Side-chain replacements in a minibinder against a Pseudomonadota transcriptional repressor

Target, a transcriptional repressor from Pseudomonadota: MFNKFCIAAEDMIRHLGGRATAGRIGILATLMAEQQAVTHREIEQRLPQSLQLDRVTLYRTLEWLVAKSLIHKITSDDRVWRYHANLEPHLHQHAHFKCTGCAQVICLDNLSIERNWSLPAGYRFQEIELTVKGLCANCC

Starting binder, 91 residues: NNREPETVILEIDAAEVRRALRGVPLSDSAEMLRRAAQLVIDYFRERGLTARIIESDVEVSDEEIDIVVVADVRDGRGNVDTWVVVMKLPR

Predicted starting complex, target first:
Amino acid sequence: MFNKFCIAAEDMIRHLGGRATAGRIGILATLMAEQQAVTHREIEQRLPQSLQLDRVTLYRTLEWLVAKSLIHKITSDDRVWRYHANLEPHLHQHAHFKCTGCAQVICLDNLSIERNWSLPAGYRFQEIELTVKGLCANCC
Amino acid sequence: NNREPETVILEIDAAEVRRALRGVPLSDSAEMLRRAAQLVIDYFRERGLTARIIESDVEVSDEEIDIVVVADVRDGRGNVDTWVVVMKLPR
């Protein structure tokens, strides 16, 4: 099912020194198995039946995973947040495509931002987010 | 009204949260949750929607008060969506 994702998720959480609760493992494993960025409701629907979290716990767990950079949150103007597992957290860049027709969001893993720029003096870099908007193949 | 329900996240402006919690001691979690629930009910009522509170929680840290209220919200067509309403107040 997704047992190998659970093993990987537990290892990632413990590597950070975090407590590997069933909720943290289950949510991260669910997101690692997804190719698209998924909503709070989609996570609820795709969690295994043995892991029934109330919605507050789900939200709090997602916030913790974002704070540890194990997942990233994609915000948009439709007030529906989406989440995706952060398989390469050391890159500190996140590129996504959002379809303006159906609102699906996917990660653009092969898109990179050249580092031929600099911040003003005294500014500190943290991360880059890039959103490409357009129509997916189904909406063209 | 046969559409599938959605889970929608809403963050309420900190100024509104501060007004709702005015005078409530940080030690009084029950009153904070009562005020937050009322804020959520009023927020949706002002917009023609009916909210039913399902669950809530408050966390108080050195940096902020963080309240989450989950509500089922009914529109005029009978559609019900679940809303996760976030209220953060810096300390």

The target site combines basic residues (Arg41, Arg55, Arg60, Arg79), rings (His40, Tyr59, Trp81) and the acids Asp54 and Glu63. The binder meets it mainly with four strands. All structures and outcomes here are computed, and none has been confirmed by experiment. Replacements are always in the binder, and each variant is compared with the parent sequence, the best design up to that point.

Glu59→Asp with Val86→Trp is predicted to disfavor binding. In the parent sequence, Glu59 forms a salt bridge with target Arg60, and Val86 rests on target Tyr59. The variant cannot be placed reliably, so the shorter acid and the bulky indole both remain possible causes.

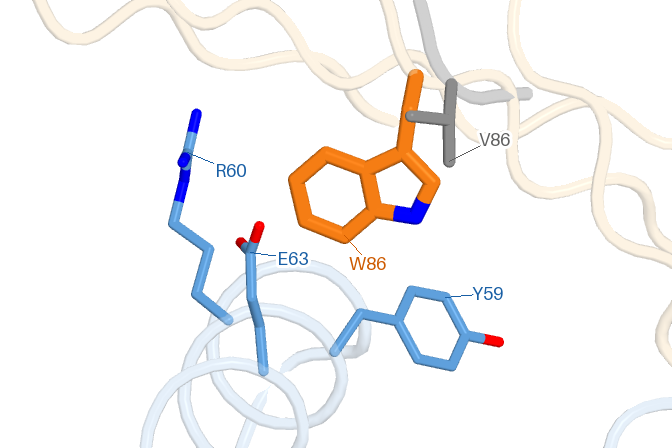
Val86→Trp is shown with the old side chain gray, the new one orange, and target Tyr59, Arg60 and Glu63 blue. Each close-up shows one of several predicted models, with close polar atoms joined by dashes; the text counts only contacts that most of the models share.

Relative to the parent sequence, Glu59→Gln leaves the modelled association about the same. The amide on strand 2 still lies against target Arg60 but gives up the salt bridge, suggesting that this charge pair is dispensable. The replacement is not kept.

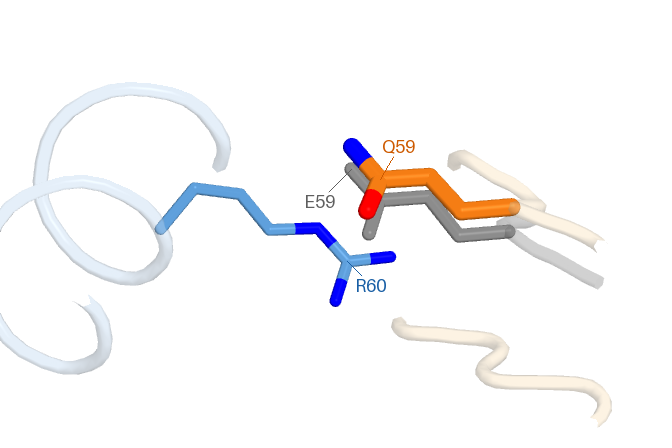
Glu59→Gln is shown beside target Arg60.

Following Ile9→Leu and Thr82→Ile, the binder is expected to hold the target about as tightly as before. Leu9 on strand 1 keeps target Trp81 and adds target His40, while Ile82 on strand 4 meets target Arg55 as threonine does. Neither is carried forward.

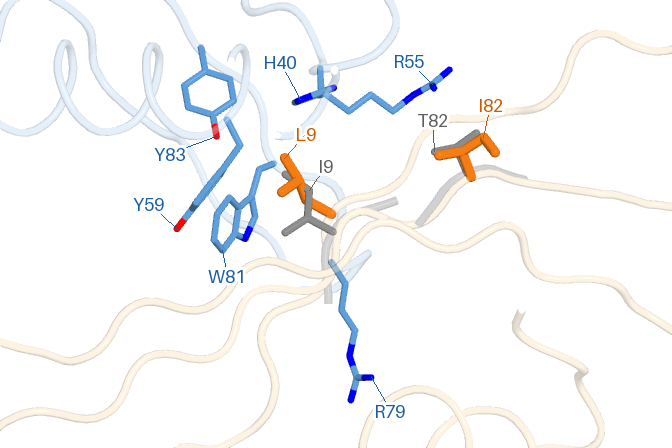
Ile9→Leu and Thr82→Ile are shown with target His40, Arg55 and Trp81.

I read Glu6→Asp, Glu55→Phe and Glu59→Trp together as a large predicted loss. In the parent sequence, loop residue Glu6 only grazes target Arg41, Glu55 hydrogen-bonds to the backbone of target Arg55, and Glu59 pairs with target Arg60. A phenyl ring cannot make that hydrogen bond, a plausible cost, though the variant yields no dependable complex to inspect.

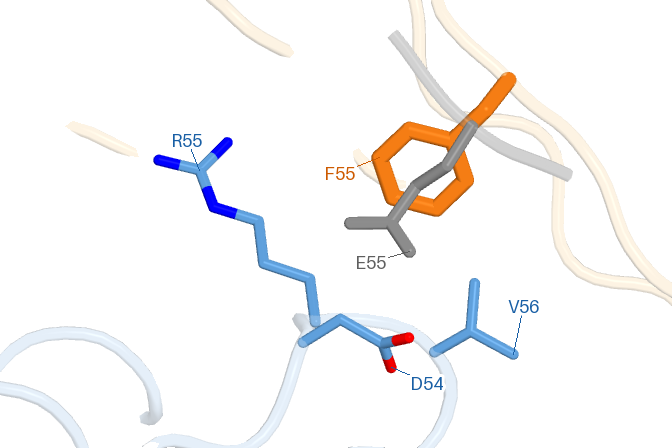
Glu55→Phe is shown with target Asp54, Arg55 and Val56.

The variant with Asp66→Gln and Val86→Tyr is predicted to bind less avidly than the parent sequence. Glutamine removes the strand 3 charge that pairs with target Arg60, and tyrosine may crowd target Tyr59 where valine fits. With the binding geometry uncertain, both explanations are tentative.

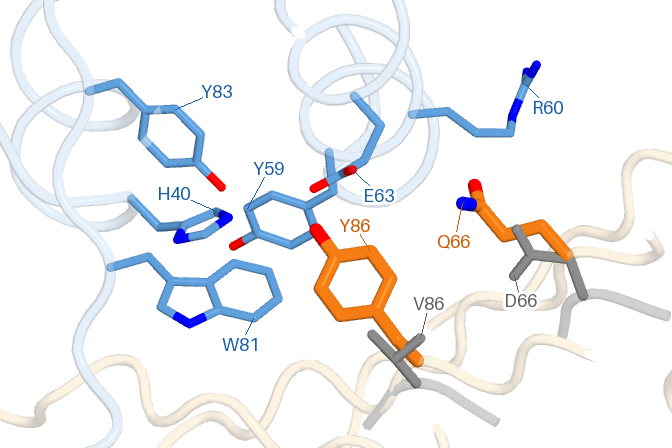
Asp66→Gln and Val86→Tyr are shown with target Tyr59, Arg60 and Glu63.

Ile9→Phe, within strand 1, favors binding in the prediction. Isoleucine touches only target Trp81, whereas phenylalanine spans target His40, Tyr59 and Trp81, and its backbone hydrogen-bonds to that of target Arg79. The broad ring probably fills this aromatic patch better, outweighing some lost packing on target Arg41. This variant becomes the parent sequence.

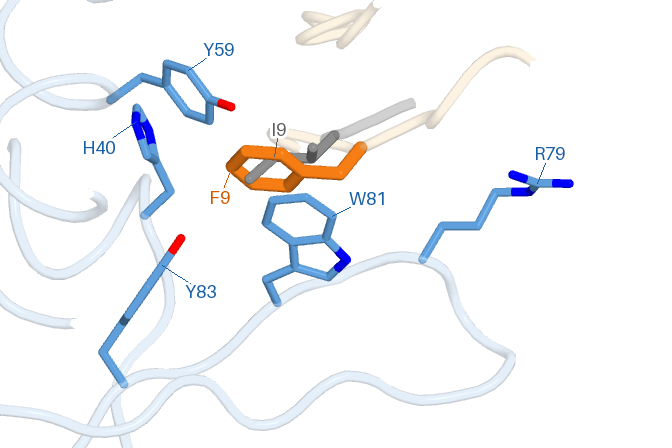
Ile9→Phe is shown with target His40, Tyr59, Arg79 and Trp81.

Against the new parent sequence, Val8→Asn with Glu11→Met weakens the computed association. Asn8 still contacts target Arg79, but Met11 does not maintain the packing of Glu11 on target Trp81. That loss may matter, as may the lower preference of asparagine for strands.

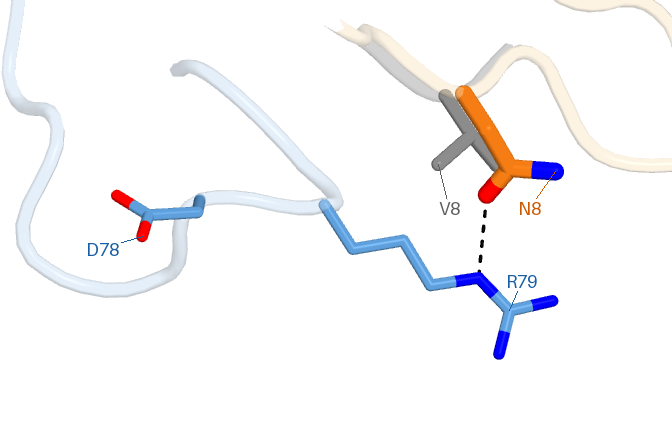
Val8→Asn is shown beside target Asp78 and Arg79.

After Glu11→Ser, Glu55→Ile and Ser56→Leu, the binder is expected to bind far less tightly. Ser56 merely brushes target Val56, but Glu11 leans on target Trp81 and Glu55 hydrogen-bonds to the target backbone at Arg55 and Val56. No trustworthy arrangement emerges, so blaming the lost glutamates is an inference.

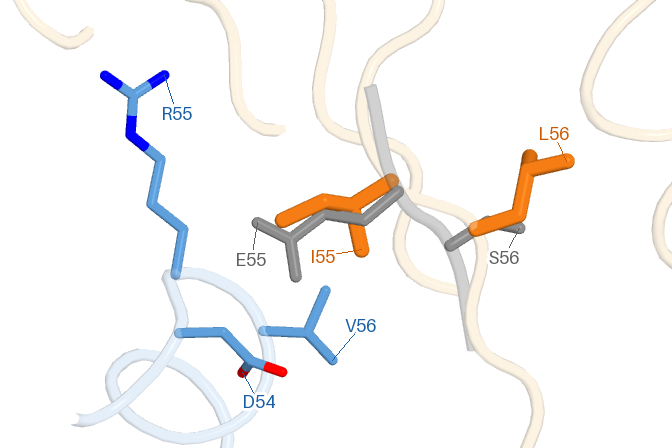
Glu55→Ile and Ser56→Leu are shown with target Asp54, Arg55 and Val56.

Taken together, Val8→Tyr, Phe9→His and Glu59→Arg are a predicted gain for binding. Tyr8 keeps target Arg79 and extends along that loop to Val80. His9 gives up target Tyr59 but hydrogen-bonds to target His40. Arg59 stays against target Arg60, although like charges replace the salt bridge. The added packing and hydrogen bond may compensate, but no replacement is isolated. All three enter the parent sequence.

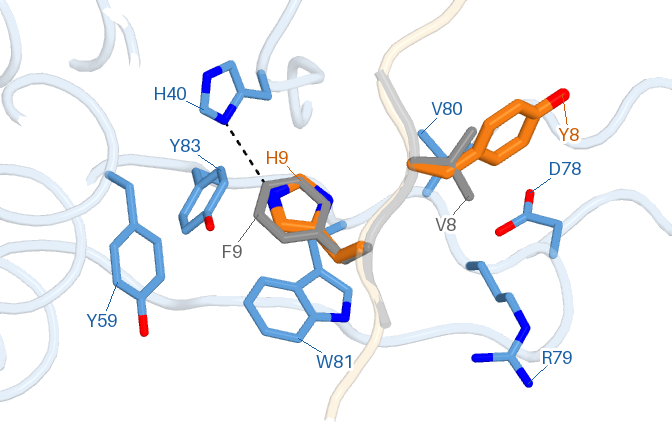
Val8→Tyr and Phe9→His are shown with target His40, Arg79, Val80 and Trp81.

The Val58→Tyr variant is expected to bind much as the parent sequence does, and is set aside. Valine scarcely reaches target Arg60 and tyrosine finds no lasting partner, so the extra bulk appears unused. Binder Glu11 also slips off target Trp81 without evident cost.

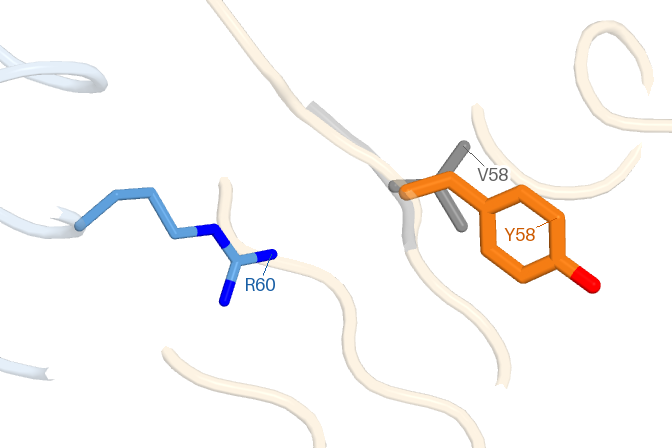
Val58→Tyr is shown with target Arg60.

Combining Glu11→Ile, Glu55→Met and Trp83→Tyr disfavors predicted binding. Ile11 retains target Trp81. Met55 preserves the packing on target Asp54, Arg55 and Val56 but loses the hydrogen bonds to the target backbone, and binder Tyr83 loses the contact that tryptophan makes with target Arg79. Either loss could contribute.

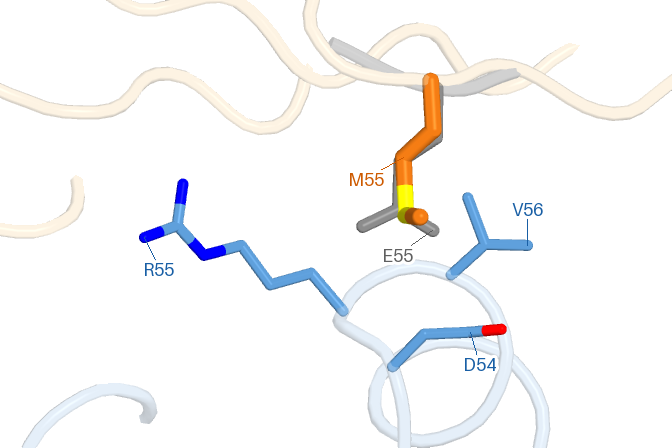
Glu55→Met is shown with target Asp54, Arg55 and Val56.

Relative to the parent sequence, Glu55→Ile, Arg59→Gln and Lys88→Leu greatly weaken the modelled association. The complex is too uncertain to read, but isoleucine cannot replace the hydrogen bonds of Glu55, nor leucine the salt bridge from Lys88 to target Glu63. These seem likelier causes than Gln59, which is tolerated beside target Arg60 in the starting design.

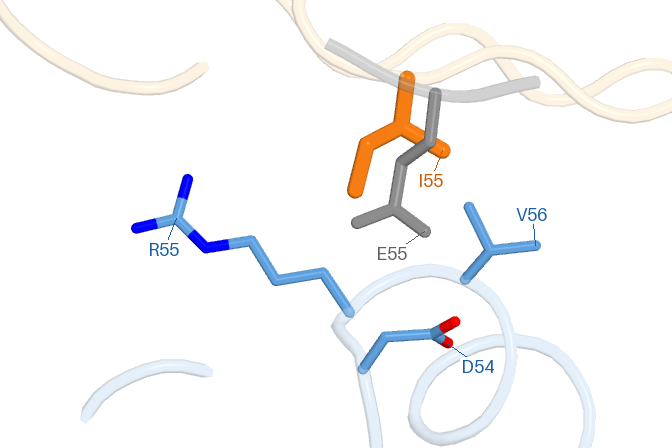
Glu55→Ile is shown beside target Asp54, Arg55 and Val56.

With His9→Phe and Val84→Phe, the binder is predicted to bind more tightly. Phe9 trades the hydrogen bond to target His40 for renewed contact with target Tyr59. On strand 4, Val84 reaches only target Tyr59, while Phe84 also covers target His40 and Arg55. The two rings probably bury this shared patch more fully, and both join the parent sequence.

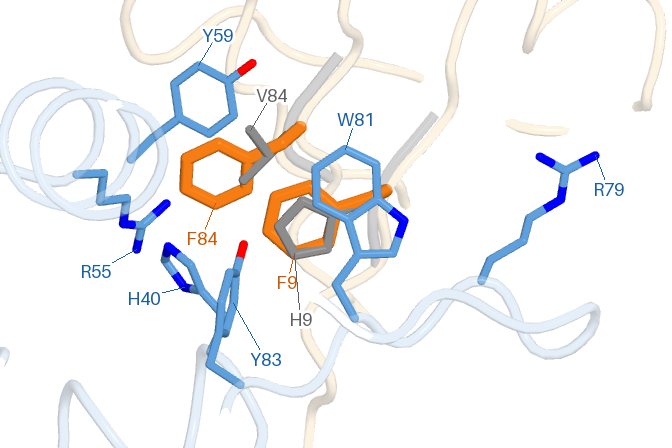
His9→Phe and Val84→Phe are shown with target His40, Arg55, Tyr59 and Trp81.

I count Phe9→Tyr, Glu11→Asn and Asp72→Ala as a loss for computed binding. Tyr9 keeps target Trp81 but leaves target His40 and Tyr59, perhaps because its hydroxyl fits poorly. Asn11 loses target Trp81 and Ala72 removes a salt bridge to target Arg55, so the cost may be shared.

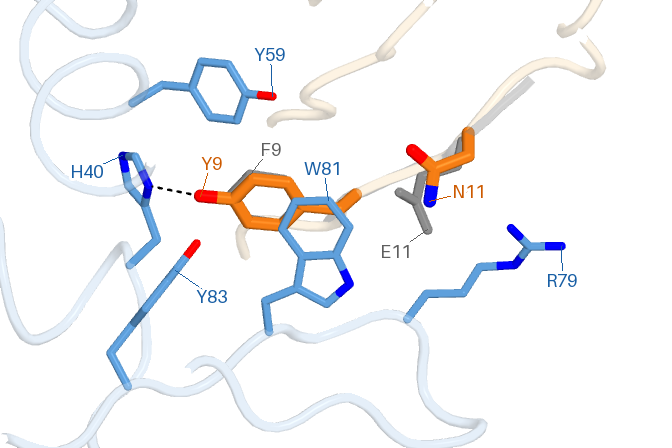
Phe9→Tyr and Glu11→Asn are shown with target His40, Tyr59 and Trp81.

The variant carrying Asp66→Trp and Lys88→Leu is expected to bind far less avidly than the parent sequence. Trp66 hydrogen-bonds to target Tyr59 and lies against it and target Glu63. However, the salt bridges from Asp66 to target Arg60 and from Lys88 to target Glu63 both disappear, and the new contacts apparently cannot make up for them.

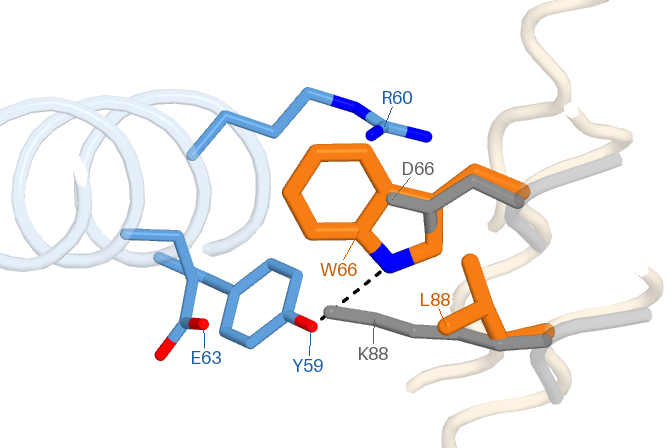
Asp66→Trp and Lys88→Leu are shown with target Tyr59, Arg60 and Glu63.

Glu55→Gln, within strand 2, has a roughly neutral influence on predicted binding and is not adopted. Glutamine keeps the hydrogen bonds to the target backbone at Arg55 and Val56. It loses packing on target Arg55 but turns a like-charge approach to target Asp54 into a hydrogen bond. This suggests that hydrogen bonding matters more here than charge.

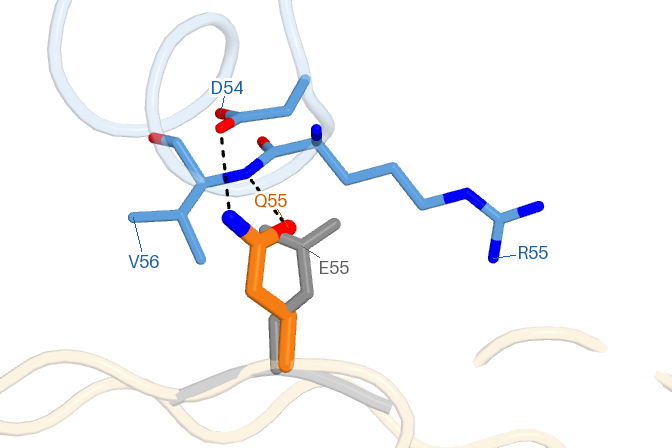
Glu55→Gln is shown with target Asp54, Arg55 and Val56.

The best design carries Val8→Tyr, Ile9→Phe, Glu59→Arg and Val84→Phe. Its interface is modelled with confidence, and its predicted binding is far better than that of the starting binder.

Final binder: NNREPETYFLEIDAAEVRRALRGVPLSDSAEMLRRAAQLVIDYFRERGLTARIIESDVRVSDEEIDIVVVADVRDGRGNVDTWFVVMKLPR

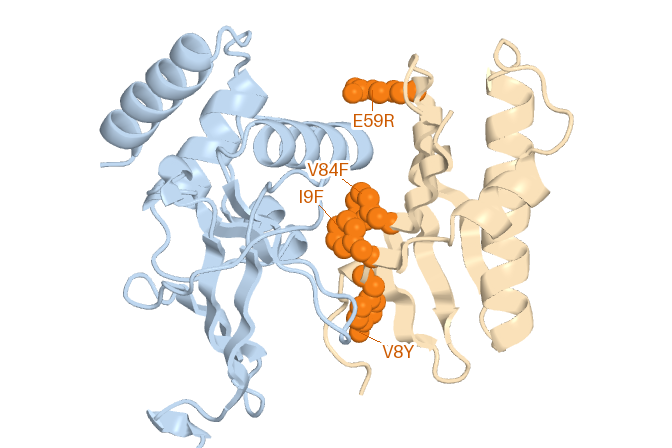
The final complex shows the target in pale blue and the binder in pale orange, with side chains that differ from the start as orange spheres.

The predictions favor a binder that lays aromatic rings over target His40, Tyr59 and Trp81. Phenylalanine at binder position 9 has the clearest support, while Phe84 on the same patch and Tyr8 on the target loop appear in favorable combinations. Around these, the favored designs keep a hydrogen-bond acceptor at position 55, where glutamate and glutamine both serve, and pair Asp66, Asp72 and Lys88 with target Arg60, Arg55 and Glu63, respectively. Binder position 59 need not be acidic, and tyrosine at 58 adds nothing evident. The predictions argue against hydrophobic residues at 55, large aromatics at 86 and removal of those salt bridges, although each of these warnings rests on variants with several replacements.